User: What is the target?

Model: It is archaeal eS24, a protein of the small ribosomal subunit.

User: Here are the starting sequences.

Target: MNLEILDVRENNLIGRKEVRFRVLHEGRPTPTIESVKKALSAKLSSPLDSTIVVGLWSESGRPVTNGYARIYPSRKEAEFYEPEHTLRLNLPKEERAKALEELKRIRTERKAARRR

Antibody Fv: VH: QVQLTESGPGLVAPSQSLSITCTVSGFSDTWHYDHWVRQPPGKGLEWLVVITLFGTESYNSALKSRLSISKDNSKSQVFLKMNSLQTDDTAMYYCARTFSMDYWGQGTTLTVSS VL: DIELTQSPATLSVTPGDSVSLSCRASQSVYMSLHWYQQKSHESPRLLIKYADFLESGIPSRFSGSGSGTDFTLSINSVETEDFGMYFCQQSVSYPYTFGGGTKLEIK

Folding the sequences together gives this model.
Amino acid sequence: MNLEILDVRENNLIGRKEVRFRVLHEGRPTPTIESVKKALSAKLSSPLDSTIVVGLWSESGRPVTNGYARIYPSRKEAEFYEPEHTLRLNLPKEERAKALEELKRIRTERKAARRR
Amino acid sequence: QVQLTESGPGLVAPSQSLSITCTVSGFSDTWHYDHWVRQPPGKGLEWLVVITLFGTESYNSALKSRLSISKDNSKSQVFLKMNSLQTDDTAMYYCARTFSMDYWGQGTTLTVSS
Amino acid sequence: DIELTQSPATLSVTPGDSVSLSCRASQSVYMSLHWYQQKSHESPRLLIKYADFLESGIPSRFSGSGSGTDFTLSINSVETEDFGMYFCQQSVSYPYTFGGGTKLEIK
Repeated sequence: MNLEILDVRENNLIGRKEVRFRVLHEGRPTPTIESVKKALSAKLSSPLDSTIVVGLWSESGRPVTNGYARIYPSRKEAEFYEPEHTLRLNLPKEERAKALEELKRIRTERKAARRR
Repeated sequence: QVQLTESGPGLVAPSQSLSITCTVSGFSDTWHYDHWVRQPPGKGLEWLVVITLFGTESYNSALKSRLSISKDNSKSQVFLKMNSLQTDDTAMYYCARTFSMDYWGQGTTLTVSS
Repeated sequence: DIELTQSPATLSVTPGDSVSLSCRASQSVYMSLHWYQQKSHESPRLLIKYADFLESGIPSRFSGSGSGTDFTLSINSVETEDFGMYFCQQSVSYPYTFGGGTKLEIK
């Protein structure tokens, strides 16, 4: 993976780094969040579970994907500041499946409770 | 160029306390993790503790009752203190910087002997 | 604590051989597994971070693979400067732990 860091800003009020980057992926598919998290964590020497990819945006007709990530000192801070859906998208593939099943169960229980 | 240098007492008697200083130079990122790791002679590596810029400390639970870490950001120094030393605390003590321990000091030897 | 088991304990090879060193974790460490080299009387040197990411300045004959519980460090065409100790380390949960090491020595 050819990942280039474009900008790193330190937000000391919240205690996070805000990172803009791009991926050059000539002859390869658009990178996954999982692969990007690993590359960012390696390049910036940050914890994998608190390196949160917020978004990836592919350029039409080019092997270039732009991205934005937020990096926290630990998972605890990431869980405090990040929306649940962003955290869920950043989970390993297997853990995402478990999280979706649990959310589905909760919704079913809430619907059943309202009928009572 | 990033340099880490440990300094300590060298030889101490059992039951005494250790105080080691890590001095860091050439590191421009203000957001960092500082680790202490030790290695007994001829043996493997044992992670002891980490502190972040924001002061979050995480200890090896087996040693937590005897360890403390602190830092002075104005002097770029990180401190390790260990109480109630025993002969099996004899080791090389290293400081290392960033989360994945990209930079290591040369180490300082501690010998605990009566 | 997550235990990391390295095998073999000692690996004797001739320069030019290709080798693989194993690290197994007692539970999943996902991709948070790092490899270090330590030569006699030197500090550890980071080789590979996050299972397969080669650290800047490390020769391309080194590579890493694996995820979860099984990891491999590979050295393609061992050079005389590669002899020494190799350690794996996990950074998924406290305390961070190192494997017991593999000694790479000349045959």

Where is the site?

Model: It spans the target's helical K38–A42, loop S45–L48, a patch including G15, K17 and P73, and the region around E95. Numbering is sequential along each chain; antibody residues carry VH or VL, and unmarked residues are the target's. All structures and outcomes here reflect a computer model's picture of the interface, not experiments.

User: What about VH T52→L, VH T98→L and VL M31→A?

Model: VH T52 has no stable contact, VH T98 hydrogen-bonds to S45, and VL M31 lies against K38. This mutant ranks higher and becomes the running best. The leucines graze P73 and rest on S45, respectively. The alanine still meets K38, perhaps leaving room for VL F53, which now reaches K38 and A39. No change can be credited alone.

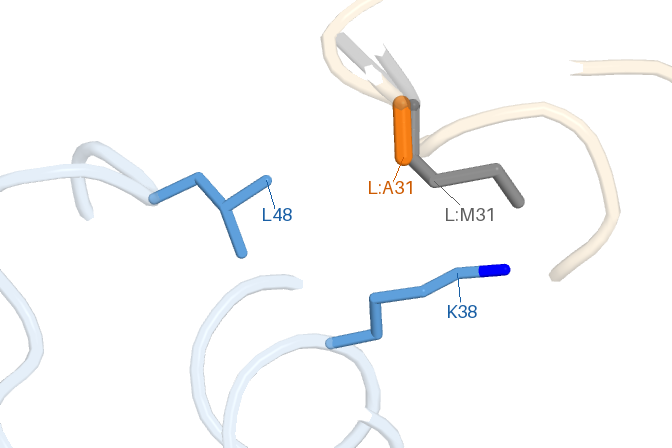
VL M31→A near K38 and L48, with the old side chain gray, the new orange and target residues blue. Here and below, any dashes link polar atoms that lie close in one sampled model; the discussion ignores those that don't recur across predictions.

User: And VH F54→Y, VH L98→K and VH F99→D?

Model: These positions touch G15, S45 and S46–P47, respectively. The combination is predicted to weaken binding greatly. The antibody shifts pose: tyrosine hydrogen-bonds to R75 and E79, aspartate pairs with K38, and lysine finds no lasting partner. Charges may suit the uncharged S45–P47 stretch poorly.

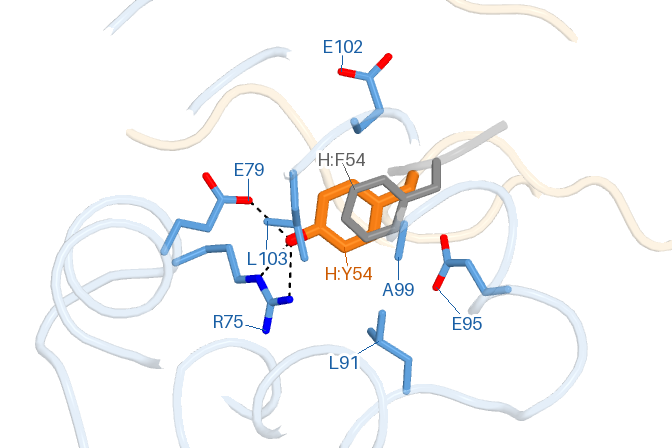
Overlay of VH F54→Y near R75, E79 and E95.

User: What happens with VH W31→Y and VH Y33→N?

Model: In CDR-H1, the tryptophan covers R16, K17 and I71–P73, while the tyrosine contacts P47 and hydrogen-bonds to P73's backbone. The mutant ranks far lower, with no reliable placement. Shrinking both may remove too much contact surface at once.

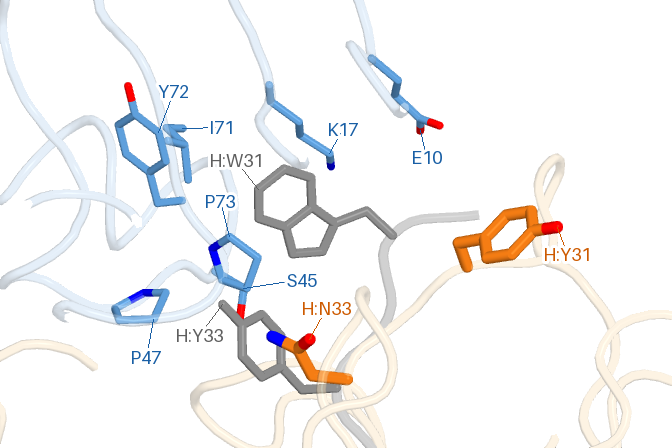
Overlay of VH W31→Y and VH Y33→N near K17, P47 and P73.

User: How do VH F99→Y and VL Y30→H fare?

Model: VH F99 lies on S46 and P47, its backbone bonding to S45; VL Y30 touches P92, E94 and E95. The pair is predicted to diminish binding. The new tyrosine stays on S46 and P47 without the backbone bond, and histidine retains only a hydrogen bond to E95. Either loss could contribute.

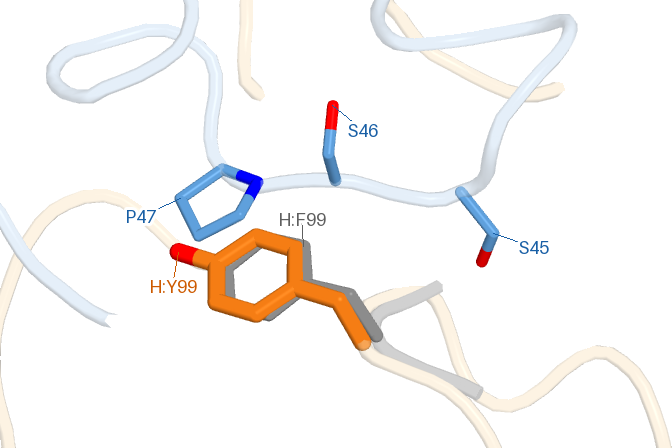
VH F99→Y beside S45, S46 and P47.

User: And VH F99→L with VL D52→E?

Model: VH F99 sits on the S45–P47 stretch, and VL D52 forms a salt bridge with K38. This mutant ranks much lower, and its pose is uncertain. Since glutamate preserves the charge, losing the aromatic ring seems the likelier cause.

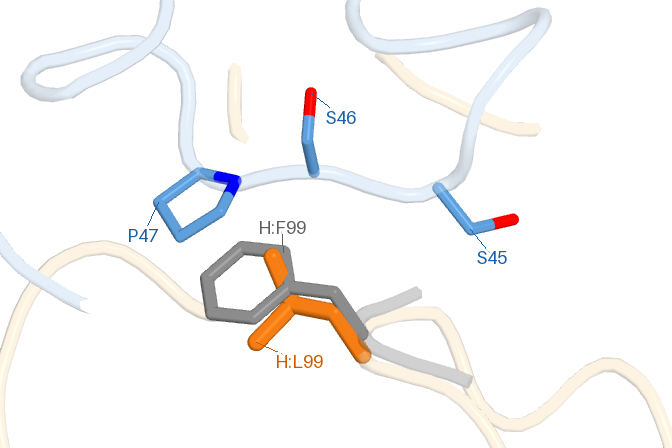
VH F99→L near S45, S46 and P47.

User: What about VH Y33→N, VL S28→G and VL Y50→V?

Model: VH Y33 contacts P47 and P73, and VL S28 brushes E94. VL Y50 touches S41, A42 and L48 and bonds to S46's backbone. Predicted binding is essentially unchanged. Asparagine and glycine make no persistent contacts, while valine meets K38, S41 and A42. Apparently neither tyrosine is indispensable.

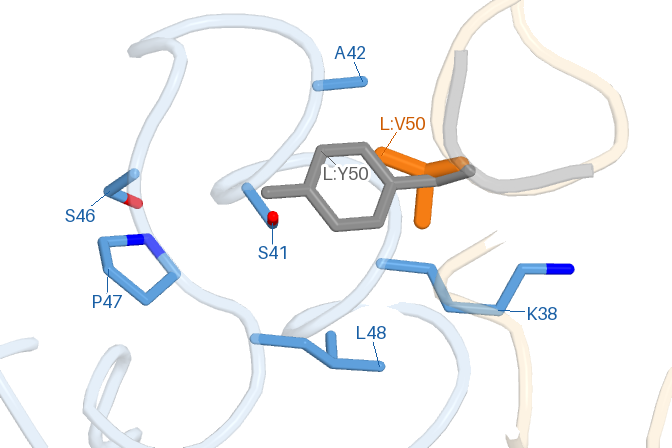
VL Y50→V near K38, S41 and A42.

User: What do VH F54→R and VL V92→R do?

Model: VH F54 rests on G15, while VL V92, in CDR-L3, has no regular partner. Together the changes are predicted to strengthen binding, making this the running best. VH R54 keeps G15 and hydrogen-bonds to N12's backbone; VL R92 forms a salt bridge with D49. Arginine's length plausibly brings these polar partners within reach.

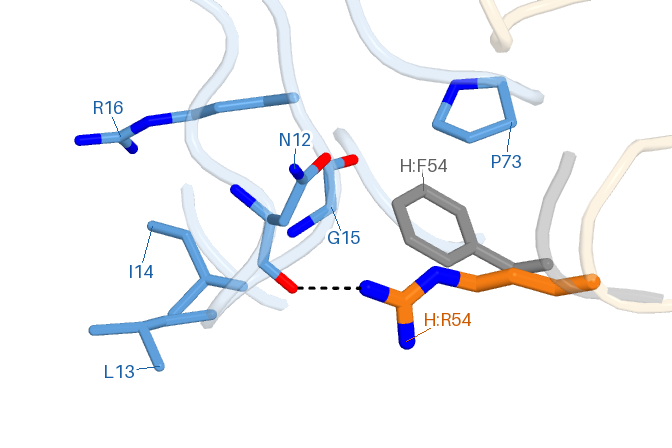
VH F54→R beside N12 and G15.

User: And VH L52→I, VL K49→R and VL Y50→D?

Model: VH L52 touches P73, framework residue VL K49 bonds to A42's backbone, and VL Y50 lies across S41, A42 and L48. The ranking falls sharply. In a different pose, isoleucine meets I106, while aspartate and arginine both approach R105, one attracted and one repelled. An acid may fit poorly against A42 and L48.

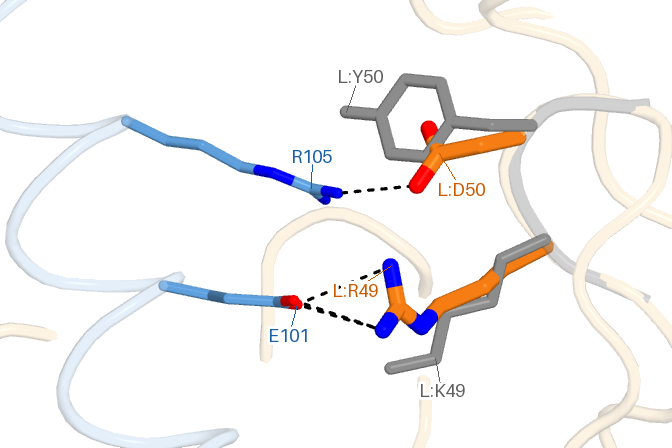
Overlay of VL Y50→D and VL K49→R near E101 and R105.

User: How about VH Y33→R and VH R54→W?

Model: VH Y33 contacts P47 and P73; VH R54 contacts N12 and G15. The mutant is predicted to weaken binding severely. No dependable pose emerges, so contacts cannot explain it, though the bulky tryptophan might crowd the G15 region.

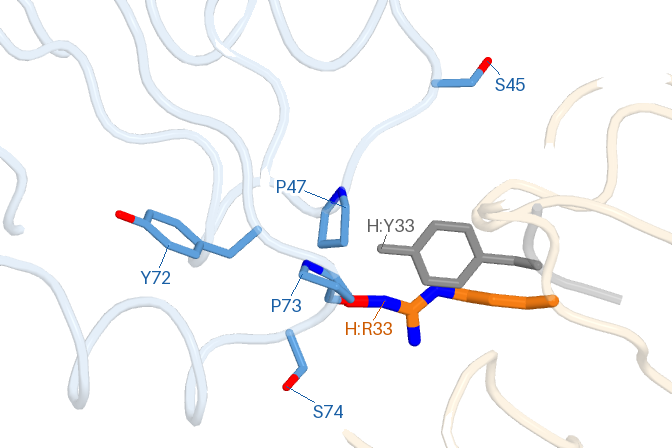
VH Y33→R near P47 and P73.

User: And VH S100→H with VL F53→H?

Model: VH S100 hydrogen-bonds to S45, and VL F53 covers K38, A39 and A42. The ranking holds about level. The histidines keep these partners except A39. VL Y50 gains a bond to S41, perhaps offsetting the lost K38 and D49 salt bridges and VH L52's lost contact with P73.

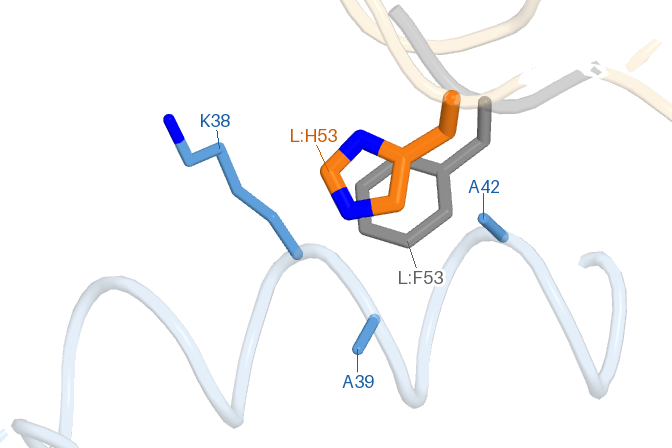
VL F53→H beside K38, A39 and A42.

User: What of VH L52→Y and VL Y30→H?

Model: VH L52 touches P73; VL Y30 touches P92 and hydrogen-bonds to E95. Predicted binding hardly moves. The replacements preserve those contacts, and VH L53 reaches G15 and P73. This tolerance hints that VH F99→Y causes the earlier drop when paired with VL Y30→H.

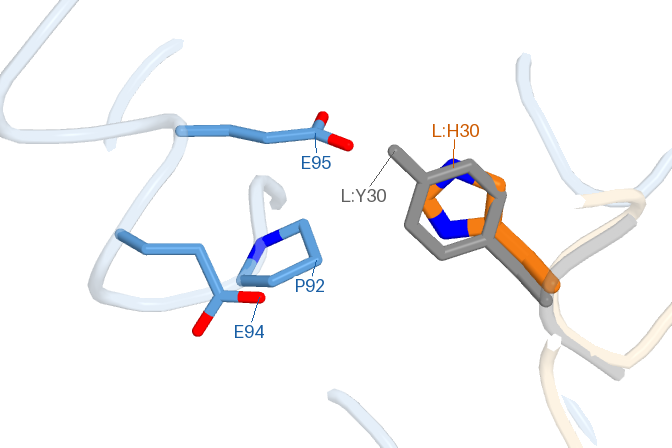
VL Y30→H near P92, E94 and E95.

User: What about VH S100→T and VL D52→E?

Model: The serine bonds to S45, and the aspartate pairs with K38. This pair is predicted to boost binding and becomes the running best. Both interactions survive, and VL K49 gains a bond to S45, although VH F99's backbone bond and VL R92's bridge to D49 disappear. Slightly larger side chains with the same chemistry may fit more closely.

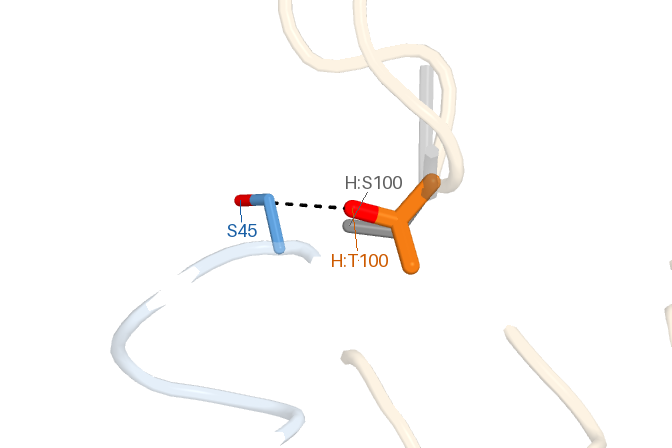
VH S100→T beside S45.

User: And VH W31→Y, VH Y33→R and VH L53→V?

Model: VH W31 spans G15–K17 and I71–P73, VH Y33 meets P47 and P73, and VH L53 has no consistent contact. The mutant ranks about the same. Tyrosine leaves I71–P73 but hydrogen-bonds to N11 and N12, while valine stays uninvolved. Arginine preserves the P47 contact and P73 backbone bond, possibly explaining why VH W31→Y is tolerated here but not alongside asparagine.

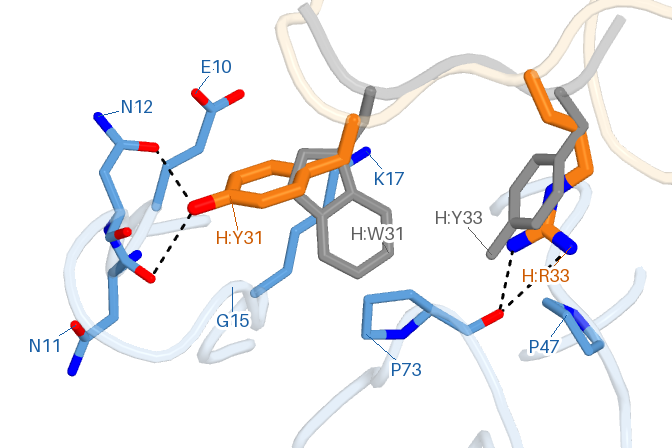
VH W31→Y and VH Y33→R near N11, N12, P47 and P73.

User: How do VH R54→Y and VL Y50→F compare?

Model: VH R54 now only skims I14 and G15, while VL Y50 bonds to the S46 and L48 backbones. Predicted binding stays similar. Tyrosine settles on G15, and VL R92 switches from E95 to D49. Phenylalanine still covers S41, A42 and L48, suggesting the hydroxyl there is dispensable.

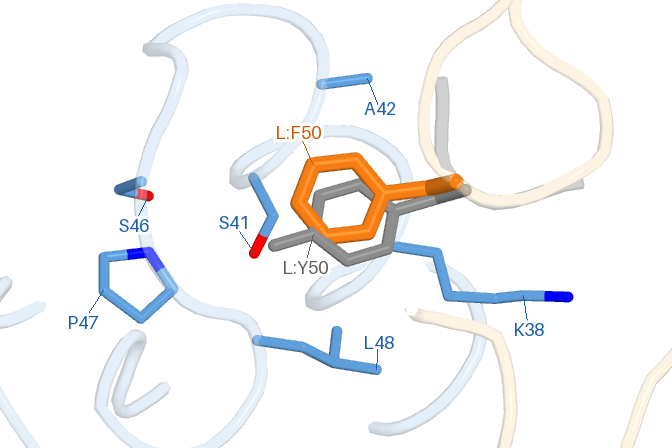
VL Y50→F near S41, A42 and L48.

User: And VH F99→M with VL Y50→K?

Model: VH F99 rests on S46 and P47, and VL Y50 on S41, A42 and L48. This mutant ranks lower. Both replacements keep those neighbors; methionine adds S45, and lysine bonds to the S41 and S46 backbones. The contacts offer little explanation, though flexible chains may fit less snugly than rings.

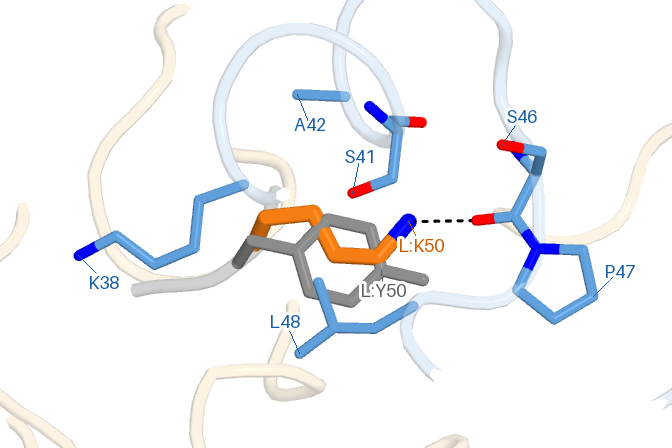
VL Y50→K near S41, S46 and L48.

User: Which design is best overall?

Model: The mutant adding VH S100→T and VL D52→E ranks far above the start, with a confidently predicted interface. It also carries VH T52→L, T98→L and F54→R, and VL M31→A and V92→R.

Final Fv: VH: QVQLTESGPGLVAPSQSLSITCTVSGFSDTWHYDHWVRQPPGKGLEWLVVILLRGTESYNSALKSRLSISKDNSKSQVFLKMNSLQTDDTAMYYCARLFTMDYWGQGTTLTVSS VL: DIELTQSPATLSVTPGDSVSLSCRASQSVYASLHWYQQKSHESPRLLIKYAEFLESGIPSRFSGSGSGTDFTLSINSVETEDFGMYFCQQSRSYPYTFGGGTKLEIK

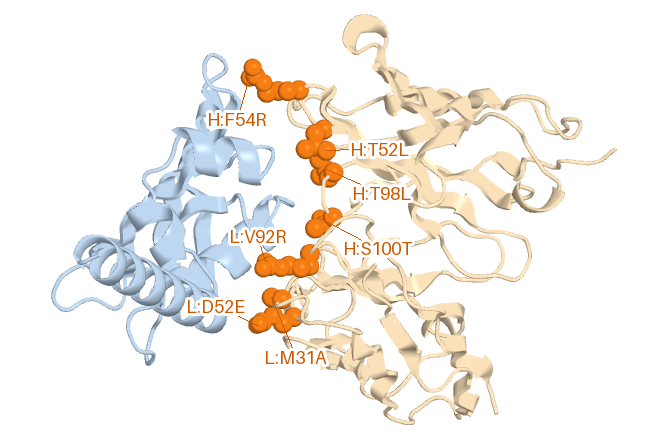
The final complex, target pale blue and binder pale orange, with side chains differing from the start as orange spheres.

User: What does this target want from a binder?

Model: The predictions favor phenylalanine at VH 99 against S46 and P47; every mutant replacing it ranks lower, though always with other changes. They favor hydrogen-bonding side chains at VH 100, VH 102 and VL 49 around S45, an acid at VL 52 facing K38, and an uncharged, hydrophobic side chain at VL 50. Large residues at VH 31 and 33 cover the K17 and P73 patch. Leucines at VH 52 and 98, alanine at VL 31, and arginines at VH 54 and VL 92 are favored as groups. The predictions argue against shrinking VH 31 and 33 together and, tentatively, against tryptophan at VH 54 or charges at VH 98, VH 99 and VL 50.